User: How can a small protein cover exposed hydrophobic side chains on helices while also satisfying the charges and loop backbone beside them? That is the problem at this site on a DUF3077 domain-containing protein from Dyella tabacisoli.

Target: MAVTDTTPSTERIRFSDSYHIDPDATPESLHDDVNEMLDHARAISLALCHSLTPHAEVDFNHLSSVFAAIANMIDMAQSASDHAHMQLQRERVKPKSKPL

Starting minibinder: SNDDDEKIYAIYTISAYDEDDDDGDDDDGLIELNKFKVVMPKKDADKNIKKTVRLIRKIFTFLIENGEFDVKPEDLVISVEIEPVN

A model of the two together, with the target as the first chain:
């Protein structure tokens, strides 16, 4: 069995081939990132809703790309939230070292 | 072929039941959240519409869960009307 099997997991939560969550990110910084990504997704979604109308056509390829981008932001925020939750669960389960 | 270039309009209506507006008239409190028209090739329309409805449901569920609409995600109704372009 390889020596690396005893190392605590620093697994990155992957949301694309090129992007991973920083393994050193704190739960607080991840929650800030989640809030920011969700705020952006909400703002873009509302702007899209306000600009869309039954009276003017929209090209399918453009709309499809915008919807996919919004969905990806939601997925990225969910991944960051899950990562922060796992970090907090690990901290609550670990026995704390006794203070000096 | 010009027949392969034929296009359609897909008109999406996103609605939801609103518990505060259920005084019982015509549509039992159904509220239109958004409505828009998309042009797409007829050839792929069925696939493209199914994909778009799935994305709309995900996005509007997210908006509802974040408080942008005072409705429940399970009350979302997405309908599509198809019109010819030619």

Expert: Every structure and outcome here is computed, not measured. The binder's second strand pairs with the backbone of target Val58 and Phe60, while its first helix lies across target Phe67 and reaches target Arg42. Substitutions always refer to the binder, and each mutant is compared with the parent sequence, meaning the best design so far.

User: What does p.Lys37Leu + p.Lys51Leu + p.Ile59Ala do?

Expert: It is predicted to weaken binding. In the parent sequence, Lys37 rests against target Pro54 and Glu57, Lys51 grazes target Ser64, and Ile59 meets target Phe67 and Ile70. The mutant cannot be placed reliably, so its contacts are unknown.

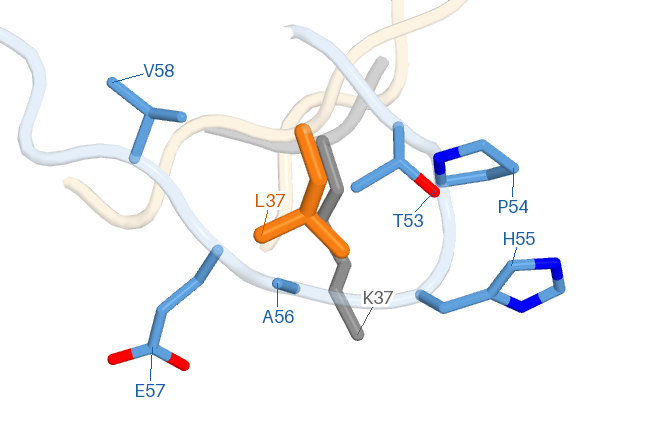
Position 37 with p.Lys37Leu, overlaid on the parent pose near target Pro54 and Glu57, with the old side chain gray, the new orange and the target blue. Only one of the repeated predictions is pictured each time, with dashes for its possible hydrogen bonds; the text goes by what most predictions agree on, which may be fewer bonds.

User: And p.Ile59Asn alone?

Expert: This is expected to enhance affinity, and it is carried forward. The helix residue gives up target Ile70, keeps target Phe67 and gains a hydrogen bond to target Ser45. An amide may suit this boundary between polar and nonpolar surface, although binder Thr52 loses touch with target Phe67.

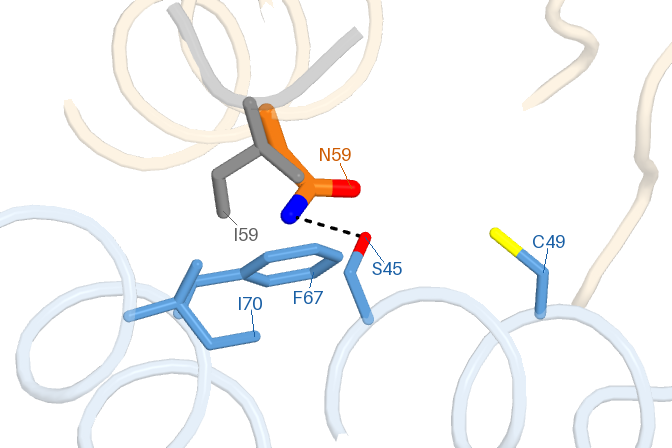
The p.Ile59Asn substitution among target Ser45, Phe67 and Ile70.

User: What about p.Gly29Asp + p.Asn48Val?

Expert: The pair is predicted to be strongly deleterious. Loop residue Gly29 has no lasting target contact, while helix residue Asn48 leans on target Phe60. No dependable complex emerges. Lost loop flexibility or valine's poor fit in helices could be responsible.

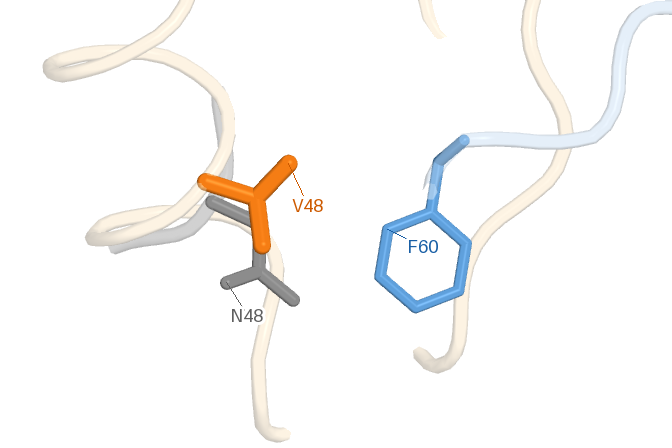
The p.Asn48Val substitution beside target Phe60.

User: How does p.Leu55Tyr + p.Phe60Val + p.Phe62Ile fare?

Expert: It is expected to reduce affinity sharply. Along the parent helix, Leu55 covers target Phe67 and Ala68, binder Phe60 touches target Cys49, and Phe62 sits among target Leu38, Ala41, Arg42 and Ile74. Removing two rings may leave gaps, but the mutant's placement is too uncertain to tell.

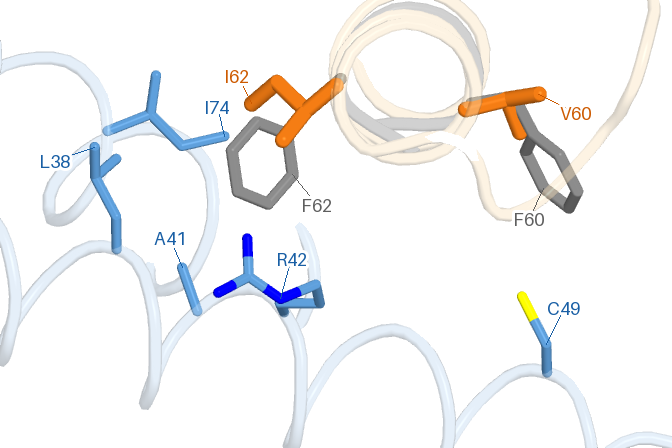
The p.Phe62Ile + p.Phe60Val substitutions, overlaid on the parent pose near target Leu38, Cys49 and Ile74.

User: What happens with p.Asn34Thr + p.Phe36Trp + p.Leu55Met?

Expert: It is predicted to be neutral, so the parent sequence stays. On the strand, Trp36 keeps phenylalanine's contacts with target Leu52, Leu63 and Phe67 and adds target Leu48 and Cys49. However, Thr34 lacks asparagine's hydrogen bond to the target Cys49 backbone, Met55 loses target Ala68, and binder Lys58 loses its salt bridge to target Asp75. Gains and losses may cancel.

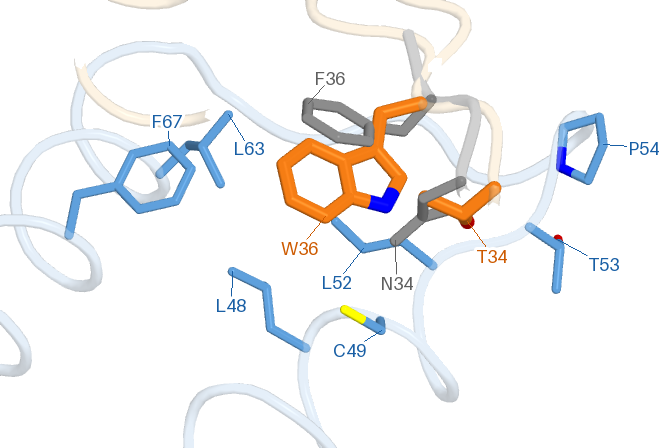
The p.Phe36Trp + p.Asn34Thr substitutions near target Leu48, Cys49 and Leu52.

User: And p.Asp27Glu + p.Ile56Ala + p.Asn59Ile?

Expert: This mutant is predicted to strengthen binding greatly and becomes the parent sequence. Ile59 trades the bond to target Ser45 for renewed packing against target Ile70, Ala56 only brushes target Phe67 where isoleucine packs against it, and loop position 27 still has no stable contact. Binder Lys51 gains a hydrogen bond to target Ser64 and Thr52 regains target Phe67, though Asn66 loses its bond to target Arg42.

Only positions 27 and 56 now differ from the start. Perhaps isoleucines at both 56 and 59 crowd target Phe67, which would explain why replacing either one appears helpful.

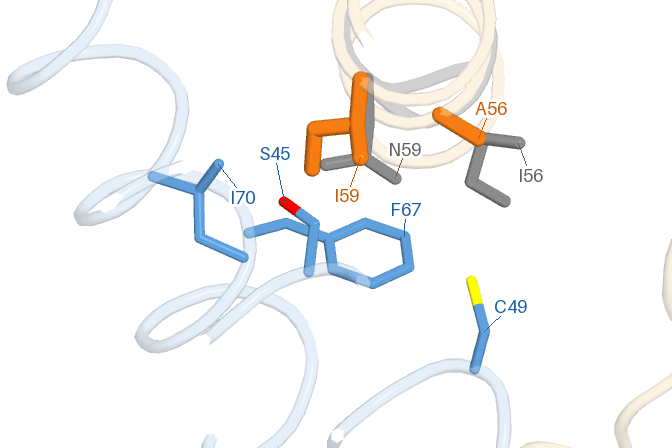
The p.Asn59Ile + p.Ile56Ala substitutions near target Ser45, Phe67 and Ile70.

User: What follows from p.Val39Leu + p.Ile59Leu?

Expert: Affinity is expected to fall steeply. Val39 normally touches target Glu57 and pairs with the backbone of target Val58 and Phe60, while Ile59 fits against target Phe67 and Ile70. The mutant has no trustworthy bound arrangement. Both changes preserve hydrophobicity, so shape probably matters at one position or both.

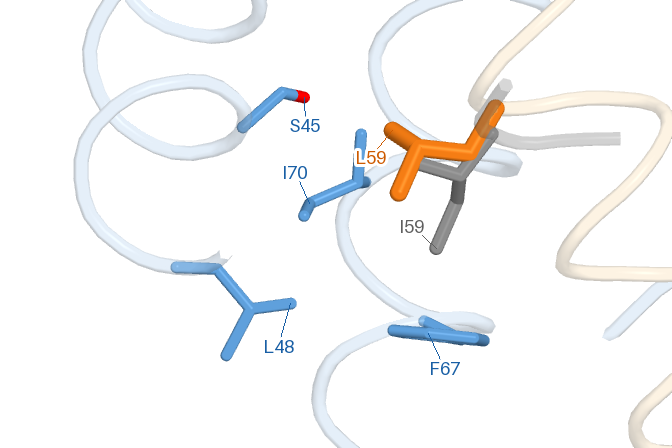
The p.Ile59Leu substitution near target Phe67 and Ile70.

User: What about p.Phe36Tyr?

Expert: It is predicted to be highly deleterious. Phe36 nestles among target Leu52, Leu63 and Phe67, whereas the tyrosine mutant cannot be positioned with confidence. The only addition is a hydroxyl, which is plausibly costly to bury in this oily patch.

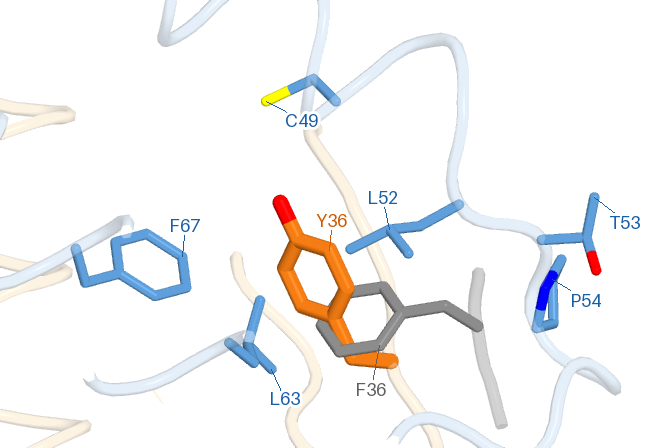
The p.Phe36Tyr substitution among target Leu52, Leu63 and Phe67.

User: And p.Thr52Asp + p.Phe60Trp + p.Phe62His?

Expert: Together they are predicted to weaken binding severely. In the parent helix, these positions meet target Phe67, Cys49 and the patch around Leu38, respectively. New contacts are unresolved, but a charge beside an aromatic ring, extra bulk at 60 or a more polar ring at 62 could each hurt.

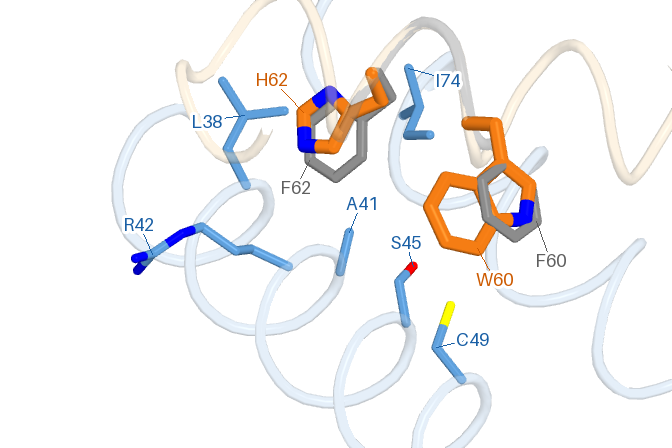
The p.Phe62His + p.Phe60Trp substitutions, overlaid on the parent pose near target Leu38, Arg42 and Cys49.

User: How does p.Thr52Leu + p.Asn66Gln compare?

Expert: It is predicted to be beneficial, and both substitutions join the parent sequence. Where threonine reaches only target Phe67, binder Leu52 spans target Phe60, Ser64 and Phe67. Gln66, a methylene longer than asparagine, adds a hydrogen bond to target Arg42, although Lys51 loses its bond to target Ser64. Longer reach may help at either helix position.

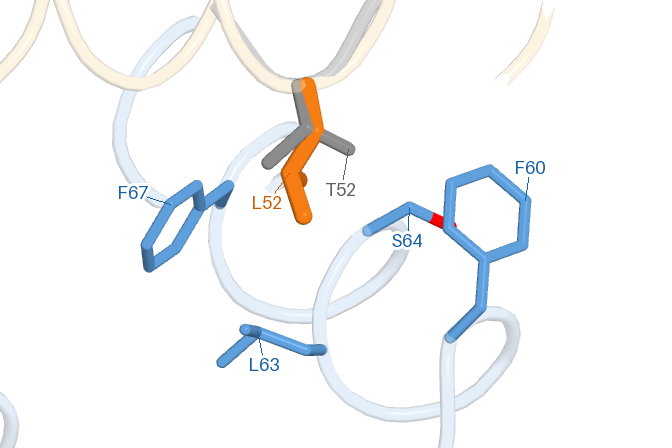
The p.Thr52Leu substitution beside target Phe60, Ser64 and Phe67.

User: What does p.Val38Gln + p.Phe62Trp + p.Leu63Trp do?

Expert: It is expected to reduce affinity greatly. In the parent sequence, Val38 contacts target Phe60, Phe62 lies between target Leu38 and Ile74, and binder Leu63 lines target Ser45 and Leu46. Without a credible mutant complex, added strand polarity and helix crowding remain guesses.

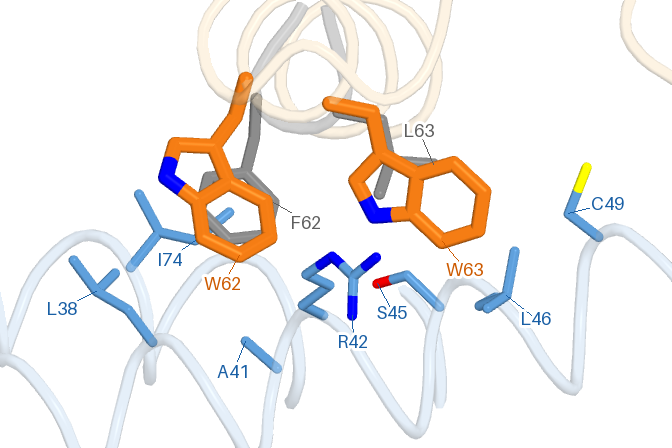
The p.Phe62Trp + p.Leu63Trp substitutions near target Leu38, Arg42 and Leu46.

User: And p.Phe36Gln + p.Met40Leu?

Expert: This pair is predicted to be very deleterious. It alters the strand residues facing the target's Leu52, Leu63 and Phe67 cluster and its Phe60, leaving no clear binding mode. Polarity at 36 would fit the tyrosine result, though Leu40 may contribute.

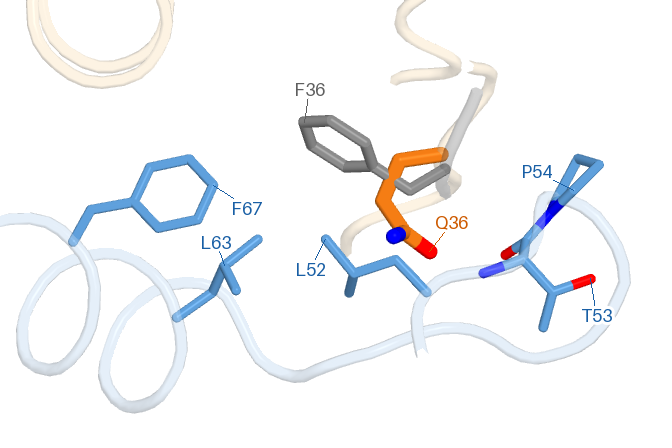
The p.Phe36Gln substitution, overlaid on the parent pose near target Leu52, Leu63 and Phe67.

User: What happens with p.Ala56Phe?

Expert: It is predicted to weaken binding. In the current parent sequence, alanine rests on target Phe67. The ring also reaches target Leu63, but binder Phe36 loses both those partners and Asn34 loses its bond to target Cys49. Despite some gains elsewhere, a large helix residue here seems to compete with the strand.

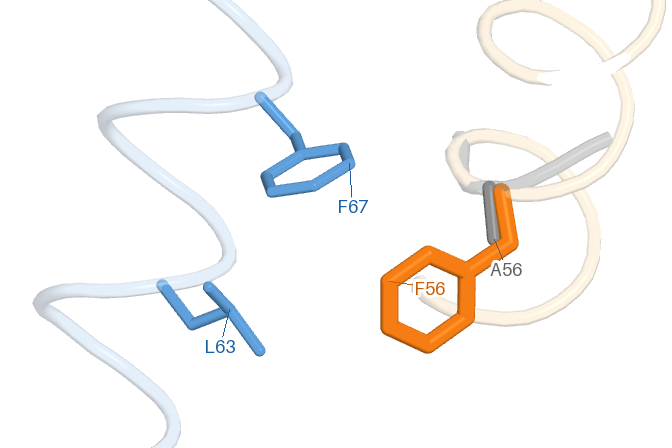
The p.Ala56Phe substitution beside target Leu63 and Phe67.

User: How about p.Asn34Tyr + p.Phe36Met + p.Gln66Phe?

Expert: A large reduction in affinity is expected. Tyr34 touches target Cys49 without the hydrogen bond, Met36 misses target Leu52, and Phe66 lies against target Leu38 and Arg42 but cannot hydrogen-bond as glutamine does. The strand also loses packing against target Pro54. Added nonpolar surface apparently fails to compensate.

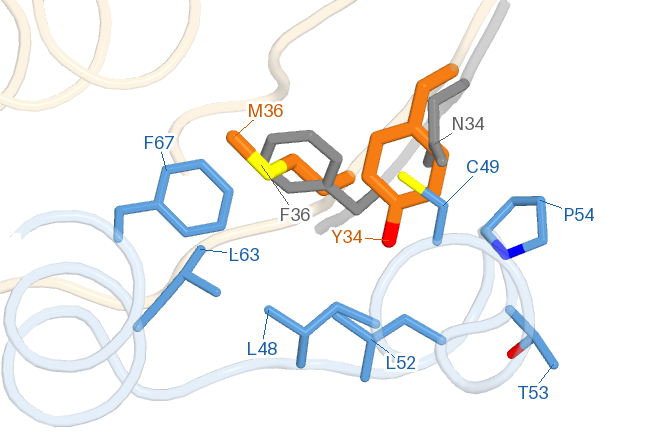
The p.Phe36Met + p.Asn34Tyr substitutions near target Cys49, Leu52 and Phe67.

User: And p.Lys35Asp + p.Phe36Val + p.Gln66Asn?

Expert: This is predicted to weaken binding substantially. Asp35 retains lysine's contact with target Pro54, but Val36 reaches target Leu52 and Val58 while losing target Leu63 and Phe67. Asn66 only skims target Arg42, without a hydrogen bond. Shorter side chains may be the cause, though none is tested alone.

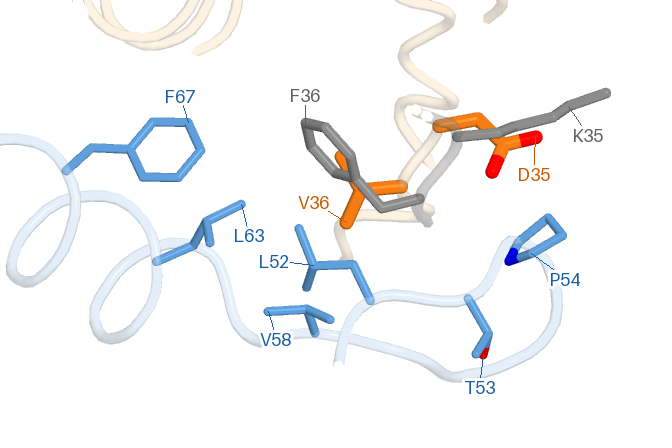
The p.Phe36Val + p.Lys35Asp substitutions near target Leu52, Pro54 and Val58.

User: What does p.Lys37Thr do?

Expert: It is expected to reduce affinity. Threonine keeps the strand's pairing with target Val58 and adds a hydrogen bond to the target Pro54 backbone, but loses lysine's packing against target Pro54 and Glu57. A long, positive side chain probably suits this acidic loop better.

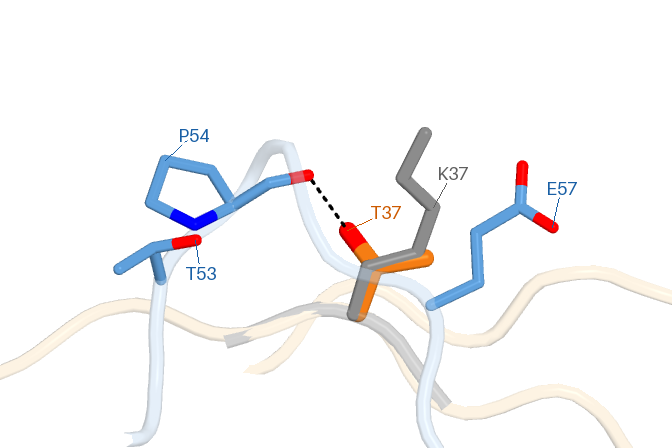
The p.Lys37Thr substitution beside target Thr53, Pro54 and Glu57.

User: What about p.Asn34Met + p.Leu55Asn?

Expert: It is predicted to be strongly deleterious. Met34 exchanges the backbone hydrogen bond for packing against target Cys49 and Leu52. Asn55 stays on target Phe67 but shifts from target Ala68 to Ala71. The mutant carrying Thr34 also lacks that bond yet is neutral, so polarity at 55 may matter, although the effects cannot be separated.

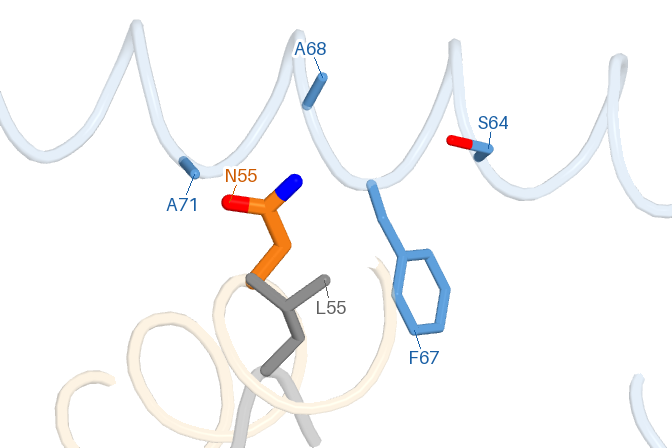
The p.Leu55Asn substitution near target Phe67, Ala68 and Ala71.

User: Which design ranks highest, and what does this target want?

Expert: The best carries p.Asp27Glu + p.Thr52Leu + p.Ile56Ala + p.Asn66Gln. Its interface is confidently modelled, and it is predicted to bind far better than the start.

Its sequence: SNDDDEKIYAIYTISAYDEDDDDGDDEDGLIELNKFKVVMPKKDADKNIKKLVRLARKIFTFLIEQGEFDVKPEDLVISVEIEPVN

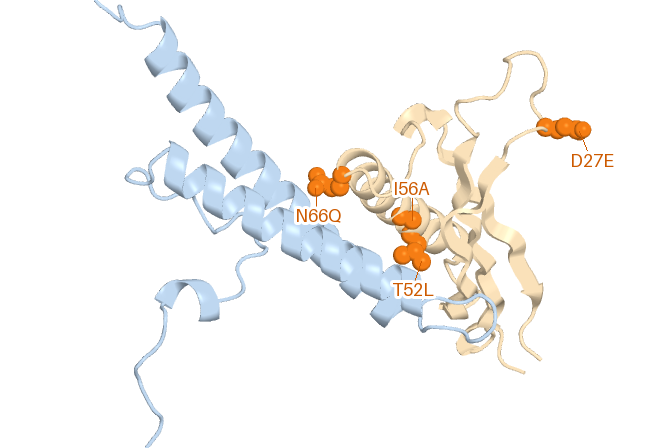
The whole complex, with the target pale blue, the binder pale orange and side chains differing from the start as orange spheres.

On the strand, the predictions favor backbone pairing through positions 37 and 39, lysine at 37 beside the target loop, and phenylalanine at 36 against target Leu52, Leu63 and Phe67. Tryptophan at 36 is tolerated in one combination. Around target Phe67, they favor aliphatic helix residues at 52, 55 and 59, with a small alanine at 56. The best design also keeps Phe62 against target Leu38 and Ile74, and has polar links at the edges: Asn34 to target Cys49, Lys58 to target Asp75, and Gln66 and Glu68 to target Arg42.

Single substitutions argue against tyrosine at 36, threonine at 37 and phenylalanine at 56. Combined substitutions suggest, less firmly, avoiding nonaromatic residues at 36, polar residues at 38 or 55, and replacements for binder Phe60 and Phe62.